# Fitting a minibinder to ZapA

A phenylalanine, set among leucines and alanines on a helix edged with acidic residues, marks this site on the cell division protein ZapA from Erythrobacteraceae. An 89-residue minibinder meets it mainly through helices 2 and 4. Every structure and outcome here is computed, not measured.

Target: MSEVKLLIGGREYMVACAEGEEAHVARLGETVDAKLQQLGSNLTARDAQNLLFAALLLADELHEQRGGASVDREEEVKRLRAALQDAEVDAAAARAEIETARRELDELRAKPGAGSPAPDLFRDPGLAPALERFADLLENCAEKLESKAAAH

Starting binder: SPSWAELIAELSDSDLALFRDILREIARFIKEMLKNPDNPPSKEEIEEFIANLKEKAKNFEGGEAFVKSLEEMLDQLEIILIAYAEQQQ

The predicted pose of the binder on its target:
């Protein structure tokens, strides 16, 4: 049993291989790295997702070489990245909603007469609707993260 | 301070799954509370819910800045939930 060091996407991987396969595995690593370079500005911050995208590009090339109909893997890669970005946006929006609701509550509590029985003064219409929007954003984010997790 | 979008982008797949599960727990708790305005959770129940989420947050393997930001949001959420529940009394 031998090991070879691969440099893929600027990251180092130690891979076990059969003796005598080191040069072959190194060339495979170079091919994978080349597909990551092909992604260019489409790269994400997540190594596993980037490697998945590179694998899809390689699978498409292999399918095309075997005379199969070309499958537009680039469009699928764009869809998956967009879903993750949408989840990140939803999470950020949810955090902003709760921060805004907290700030409004603090302002109401700081006014003269804070501590009065305030359901009507506390008629900041934002608590129930803000909590509903926050919960909806979290649910949307979780659904988008679930779709990505299911693909693994 | 970094945005959640930036912090989330750096999470591992296992940390993302934990985050997803925490989000679902929060959303379910809030939606159940909103569906039953005549029977809101007590302050103690809300405090216990948030404490349990913070305990789960200790299972994140990385993303210390994200975990701190998540815990800060949970503190804010706790105050809002308690204020809402008191409003229903």
């Amino acid at each position: 049993m031998s090991e070879v060091k691969l440099l893929i996407g600027g990251r180092e991987y130690m891979v076990a291989c059969a003796e005598g396969e080191e040069a072959h595995v190194a060339r495979l690593g170079e091919t994978v790295d080349a597909k990551l370079q092909q992604l260019g500005s489409n790269l994400t911050a997540r190594d596993a997702q980037n490697l998945l995208f590179a694998a899809l590009l390689l699978a498409d090339e292999l399918h095309e070489q075997r005379g199969g109909a070309s499958v537009d893997r680039e469009e699928e890669v764009k869809r998956l990245r967009a879903a993750l970005q949408d989840a990140e946006v939803d999470a950020a929006a949810a955090r902003a909603e709760i921060e805004t609701a907290r700030r409004e509550l603090d302002e109401l509590r700081a006014k003269p007469g804070a501590g009065s029985p305030a359901p009507d003064l506390f008629r900041d219409p934002g608590l129930a609707p803000a909590l509903e929007r926050f919960a909806d954003l979290l649910e949307n984010c979780a659904e988008k993260l679930e779709s990505k997790a299911a693909a693994h | 301070s970094p945005s959640w979008a930036e912090l989330i982008a750096e999470l591992s797949d296992s940390d993302l799954a934990l985050f997803r599960d925490i989000l679902r727990e929060i959303a379910r708790f809030i939606k159940e509370m909103l569906k039953n305005p005549d029977n809101p959770p007590s302050k103690e129940e809300i405090e216990e819910f948030i404490a349990n989420l913070k305990e789960k947050a200790k299972n994140f393997e990385g993303g210390e800045a994200f975990v701190k930001s998540l815990e800060e949001m949970l503190d804010q959420l706790e105050i809002i939930l308690i204020a809402y529940a008191e409003q229903q009394q």

Each variant edits the incumbent, the best binder so far. Edited residues are the binder's, and the partners they touch are ZapA's.

## Variant 1

Gln88, on helix 4, has no lasting target contact. With Gln88 to Leu, would the binder hold on more firmly?

Prediction: No, about as firmly, and the incumbent stays. Leucine also finds no partner, which probably explains the tie.

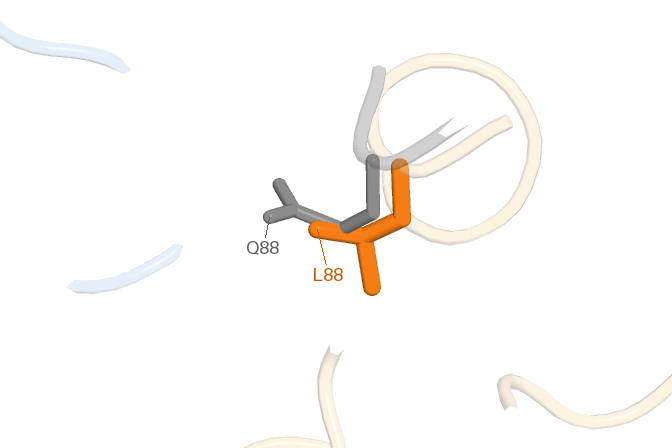
Gln88 to Leu, old side chain gray and new orange, with no target residue (blue elsewhere) near enough to draw. These views use one predicted model apiece and draw its polar contacts as dashes; the text counts only contacts that most of the models share.

## Variant 2

Arg20, on helix 2, touches ZapA's Ala142 and Leu145 and forms a salt bridge with Glu146. Would Arg20 to Lys loosen the grip?

Prediction: Yes, greatly, and the edit is dropped. No reliable pose emerges. The shorter lysine may miss a bridge that matters in this particular sequence.

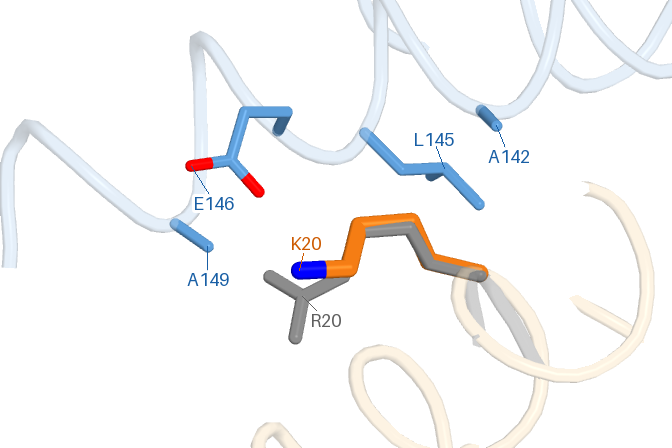
Arg20 to Lys, overlaid on the earlier pose, beside target Ala142, Leu145 and Glu146.

## Variant 3

Phe19 touches ZapA's Ala91 and Leu145; Leu34 touches Ala128, Leu131 and Glu132; Gln87 hydrogen-bonds to the Phe122 backbone. Do Phe19 to Glu, Leu34 to Glu and Gln87 to Met reduce affinity?

Prediction: Yes, they reduce it, so the incumbent stays. The binder shifts, Glu19 keeps only Leu145, and Met87 meets Leu108. Glu34 sits near target Glu132, so repulsion may contribute.

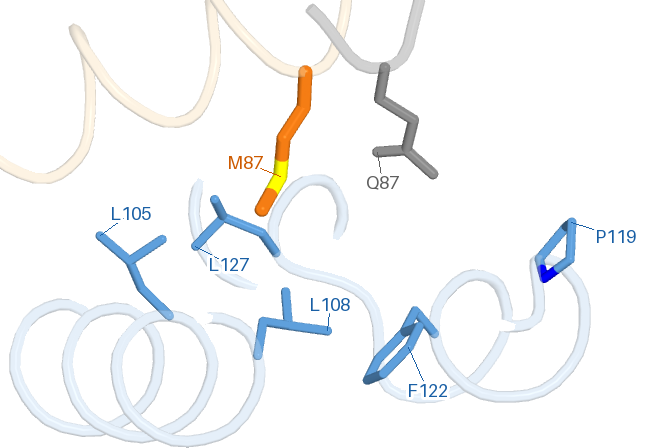
Gln87 to Met, with target Leu108 and Phe122.

## Variant 4

Ile30 nestles against ZapA's Leu131, Phe134 and Ala135; Gln76 grazes Ile98, Glu99 and Arg102; Ala83 touches Leu105. True or false: Ile30 to Gln, Gln76 to Met and Ala83 to Val leave binding about equal?

Prediction: False; the variant binds far worse and is discarded. It cannot be placed reliably. Polar glutamine on a hydrophobic patch is one plausible cause.

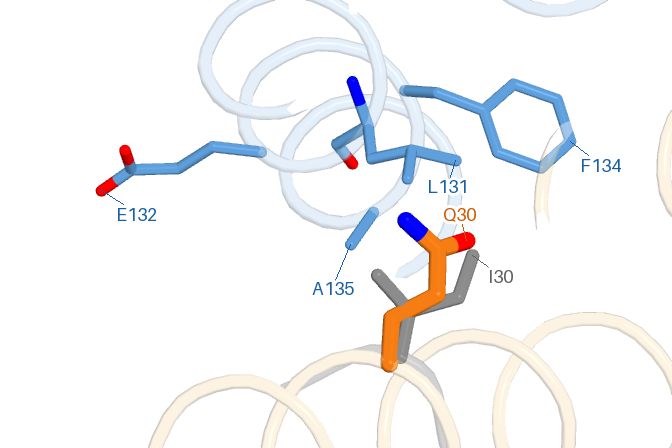
Ile30 to Gln, overlaid on the earlier pose, beside target Leu131, Phe134 and Ala135.

## Variant 5

Arg20 and Arg24 both bridge to ZapA's Glu146, while Ser69, on helix 4, hydrogen-bonds to Arg95. Is binding lost with Arg20 to Lys, Arg24 to Phe and Ser69 to Glu?

Prediction: No, it improves, making this the incumbent. Both Glu146 bridges go, but Lys20 retains its packing, Phe24 rests on Ala142 and Glu143, and Glu69 bridges to Arg95. Since Lys20 alone fares badly, one or both companions apparently compensate.

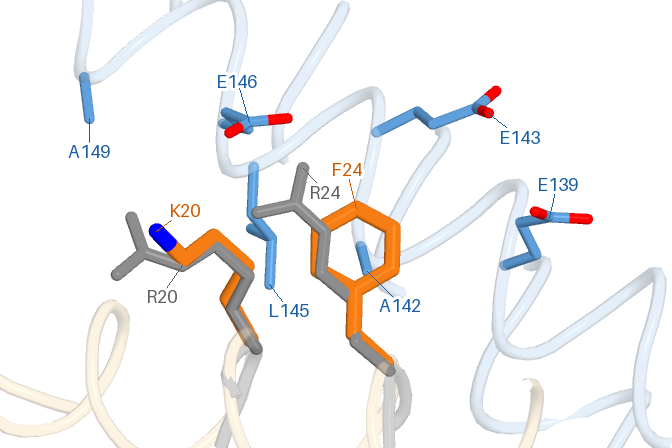
Arg20 to Lys and Arg24 to Phe, with target Ala142, Glu143 and Glu146.

## Variant 6

Ile30 sits on ZapA's Phe134 patch, Glu69 pairs with Arg95, and Leu81 touches Leu131. With Ile30 to Phe, Glu69 to Gln and Leu81 to Asn, would the binder hold on more firmly?

Prediction: No, far less firmly, and the incumbent stands. The pose is uncertain, leaving crowding, lost charge and lost hydrophobic contact all possible.

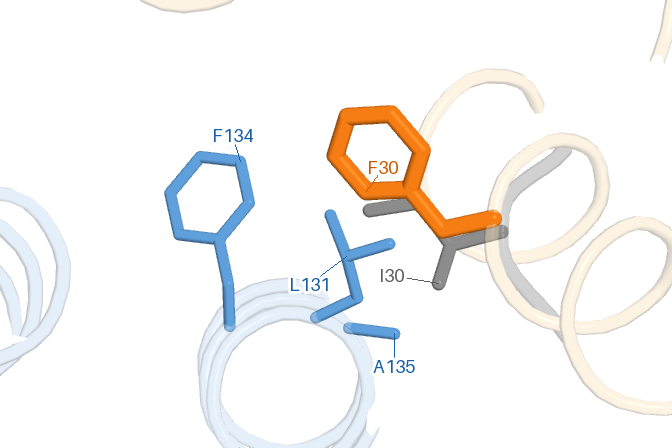
Ile30 to Phe, with target Leu131, Phe134 and Ala135.

## Variant 7

Gln76, on helix 4, only brushes ZapA's Ile98, Glu99 and Arg102. Would Gln76 to Asn loosen the grip?

Prediction: No, it tightens, and the edit is kept. Asn76 lies against Ile98 and Arg102 and hydrogen-bonds to the latter. One methylene fewer seems to position the amide better.

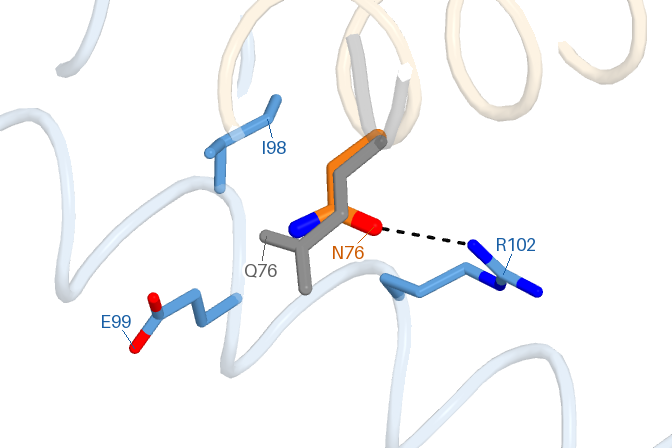
Gln76 to Asn, with target Ile98, Glu99 and Arg102.

## Variant 8

Trp4, on helix 1, covers ZapA's Ala91 and Arg95; Leu16 touches Lys148; Glu71 has no regular partner. Do Trp4 to Phe, Leu16 to Lys and Glu71 to Leu reduce affinity?

Prediction: No, it is about unchanged, and the incumbent stays. Phe4 covers the same residues plus Ala92, Lys16 meets Leu145, and Leu71 remains unengaged. The smaller ring appears sufficient.

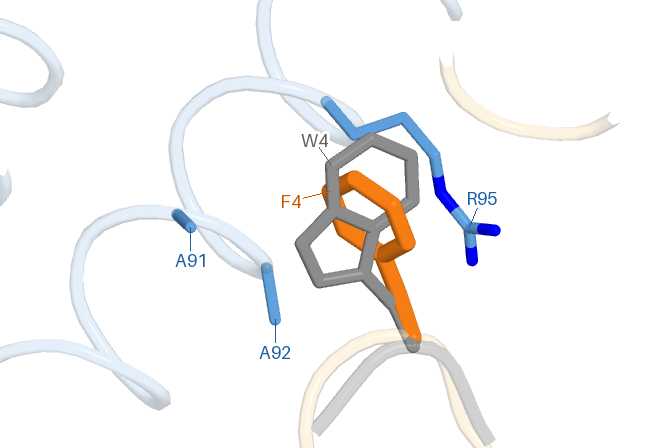
Trp4 to Phe, with target Ala91, Ala92 and Arg95.

## Variant 9

Phe24 touches ZapA's Ala142 and Glu143, Ile26 touches Leu138, and Gln87 skims Asp124 and Leu127. True or false: Phe24 to Ile, Ile26 to Phe and Gln87 to Val leave binding about equal?

Prediction: False; binding is far worse, and none is kept. Without a dependable pose, contacts cannot explain why, though a rigid ring at 26 might crowd Leu138.

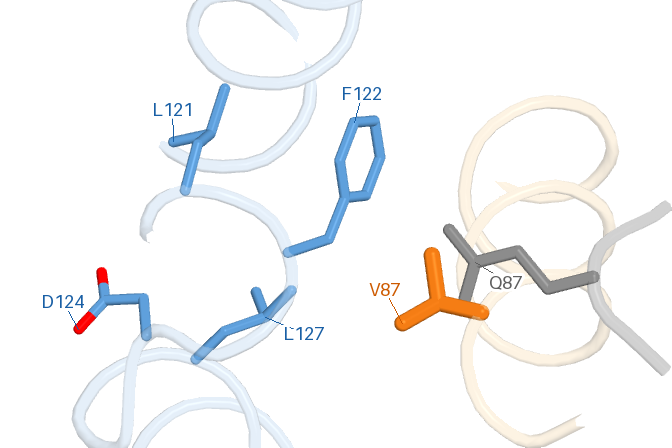
Gln87 to Val, with target Phe122, Asp124 and Leu127.

## Variant 10

Ala9 grazes ZapA's Leu84 and Glu88, Ile26 touches Leu138, and Ala27 faces Ala135 and Glu139. Is binding lost with Ala9 to Val, Ile26 to Leu and Ala27 to Val?

Prediction: Yes, it declines, so the incumbent remains. Val9 engages both neighbours, Leu26 keeps Leu138 and Val27 reaches it too, but binder Asn76 loses Ile98. Added bulk may disturb a close fit, and valine suits helices less than alanine does.

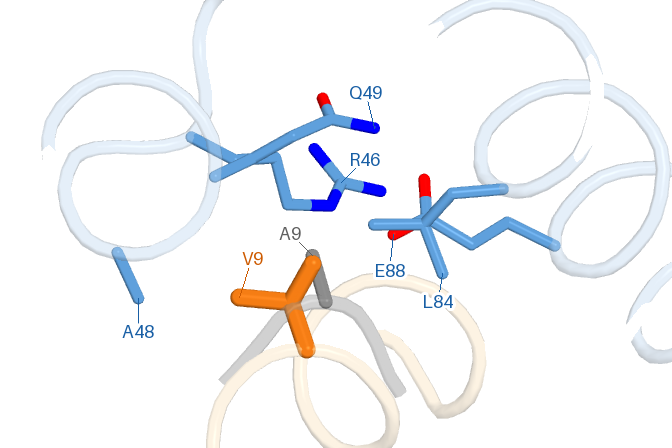
Ala9 to Val, with target Leu84 and Glu88.

## Variant 11

Phe24 rests on ZapA's Ala142 and Glu143, Asn76 engages Ile98 and Arg102, and terminal Gln89 has no stable contact. With Phe24 to Arg, Asn76 to Glu and Gln89 to Arg, would the binder hold on more firmly?

Prediction: No, much less firmly, and all are dropped. Arg24 bridges to Glu139 and Glu146, and Arg89 stays free. Glu76 bridges to Arg102 but approaches target Asp106, where repulsion may help outweigh the new bridges.

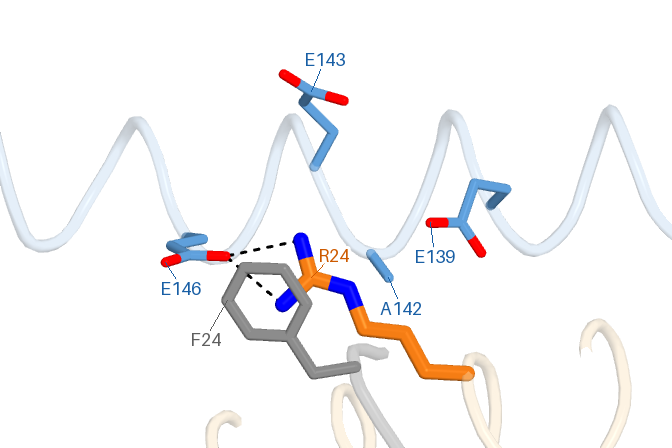
Phe24 to Arg, with target Glu139, Ala142 and Glu146.

## Variant 12

Ala5, Leu81 and Ala83 touch ZapA's Glu88, Leu131 and Leu105, respectively. Would Ala5 to Leu, Leu81 to Met and Ala83 to Leu loosen the grip?

Prediction: Yes, sharply, and the incumbent stays. The binder moves, bringing Leu5 to Arg95, while Met81 merely grazes Leu131 and Leu83 skims Leu127. Leucine may be too large for position 83.

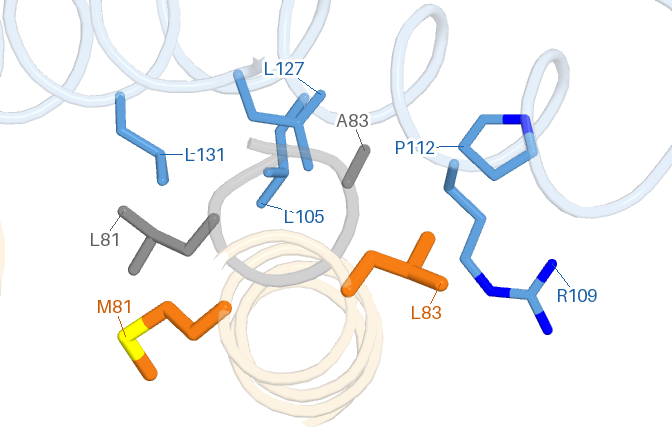
Ala83 to Leu and Leu81 to Met, with target Leu105, Leu127 and Leu131.

## Variant 13

Ala5 touches ZapA's Glu88; Lys20 touches Ala142, Leu145 and Glu146; Leu23 touches Leu138, Cys141 and Ala142. Do Ala5 to Arg, Lys20 to Arg and Leu23 to Ala reduce affinity?

Prediction: No, it stays about level, and the incumbent is retained. Arg5 adds Val89, Arg20 keeps lysine's partners, and Ala23 holds only Leu138. Gains elsewhere, including a hydrogen bond from binder Asp13 to target His152, may offset the lost packing.

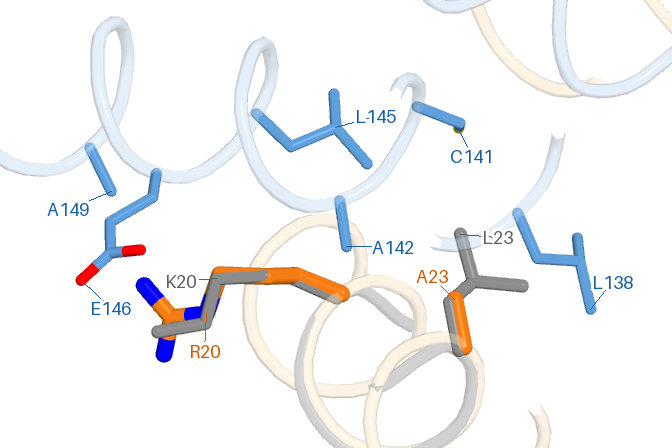
Lys20 to Arg and Leu23 to Ala, with target Leu138, Cys141, Ala142 and Glu146.

## Variant 14

Trp4 covers ZapA's Ala91 and Arg95, Ile26 touches Leu138, and Gln88 lacks a partner. True or false: Trp4 to Phe, Ile26 to Met and Gln88 to Glu leave binding about equal?

Prediction: False; the variant binds better and becomes the incumbent. Phe4 and Met26 keep those contacts, while binder Glu88 bridges to target Arg123, which Gln87 now also touches. That bridge, impossible for leucine in variant 1, may help, although no edit is isolated.

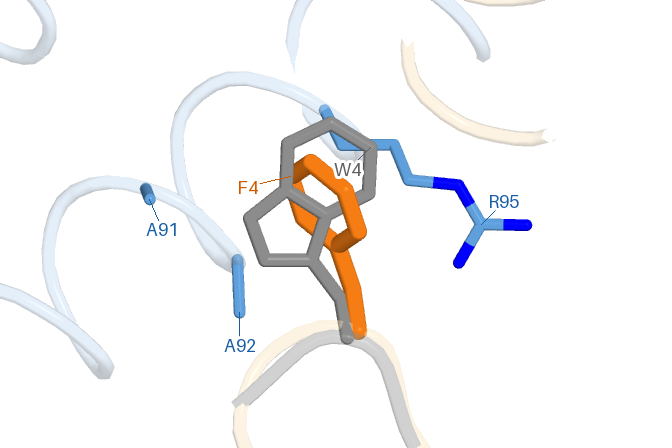
Trp4 to Phe, beside target Ala91, Ala92 and Arg95.

## Variant 15

Lys31 bridges to ZapA's Asp136 and Glu139, Glu86 brushes Arg109, and Gln87 hydrogen-bonds with Arg123 and Asp124. Is binding lost with Lys31 to Ala, Glu86 to Phe and Gln87 to Gly?

Prediction: Yes, it falls steeply, and the variant is discarded. In the altered pose, Ala31 and Phe86 lack lasting contacts, and Gly87 only skims Asp120 and Phe122. Removing polar anchors from both helices probably lets the binder slide.

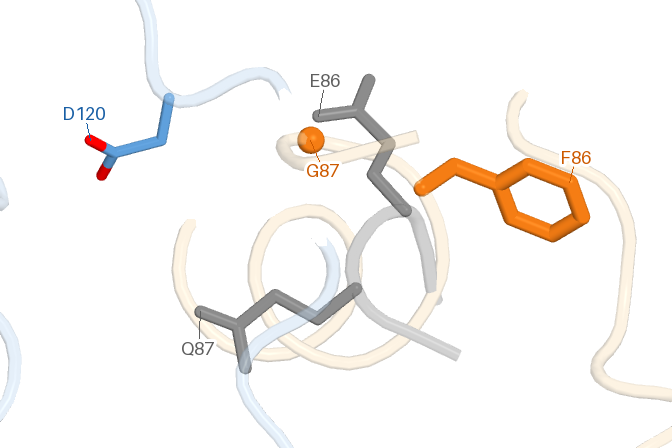
Gln87 to Gly and Glu86 to Phe near target Asp120, with the old binder overlaid on the new pose.

## Variant 16

Lys31 pairs with ZapA's Asp136 and Glu139, Glu69 pairs with Arg95, and Met73 touches Arg95 and Phe134. With Lys31 to Tyr, Glu69 to Pro and Met73 to Phe, would the binder hold on more firmly?

Prediction: No, far less firmly, and the incumbent stands. Tyr31 replaces salt bridges with hydrogen bonds, Pro69 loses Arg95, and Phe73 meets Arg102, Leu105, Phe134 and Leu138 in a displaced pose. Lost charge pairs and proline's strain on helix 4 may both contribute.

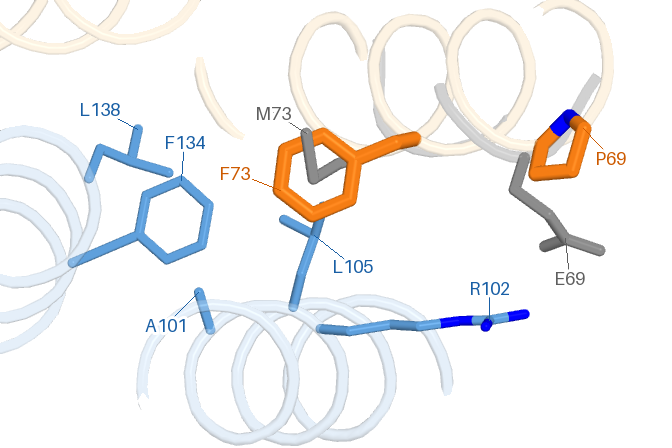
Met73 to Phe and Glu69 to Pro, with target Arg102, Leu105, Phe134 and Leu138 and the old binder overlaid on the new pose.

## What ZapA asks of a binder

The best design is variant 14, which inherits the edits of variants 5 and 7 and is predicted to bind far better than the start.

Final binder: SPSFAELIAELSDSDLALFKDILFEMARFIKEMLKNPDNPPSKEEIEEFIANLKEKAKNFEGGEAFVKELEEMLDNLEIILIAYAEQEQ

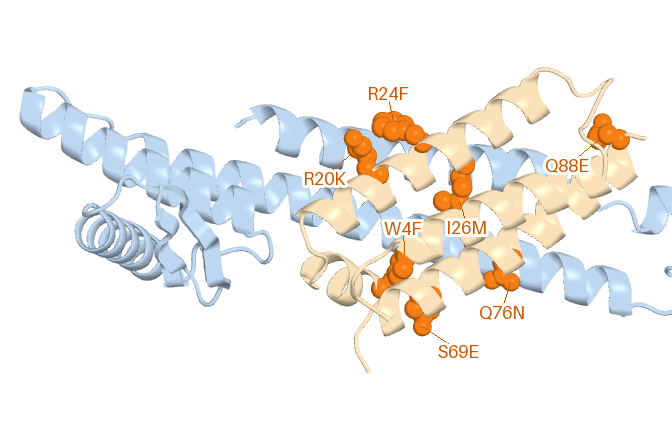
The final complex, with ZapA pale blue, the binder pale orange and side chains changed from the start as orange spheres.

The predictions favor a hydrophobic centre. Binder Leu23, Met26, Ile30 and Leu34 line the helix bearing target Phe134, while Met73, Leu77, Ile80, Leu81 and Tyr84 extend the packing toward target Ile98, Leu105 and Leu127. Aromatic rings fit binder positions 4, 19 and 24.

Around that centre, they favor polar partners matched to ZapA's charges: Lys31 for target Asp136 and Glu139, Glu69 for Arg95, Asn76 for Arg102, and Gln87 and Glu88 for the Arg123 loop. Only the short amide of Asn76 shows a gain in isolation.

The cautions come from combined edits and remain tentative. The predictions disfavor polar residues in the hydrophobic centre, rings at 26 and 30, extra bulk at Ala27 and Ala83, proline or glycine in helix 4, and acids beside target Glu132 or Asp106.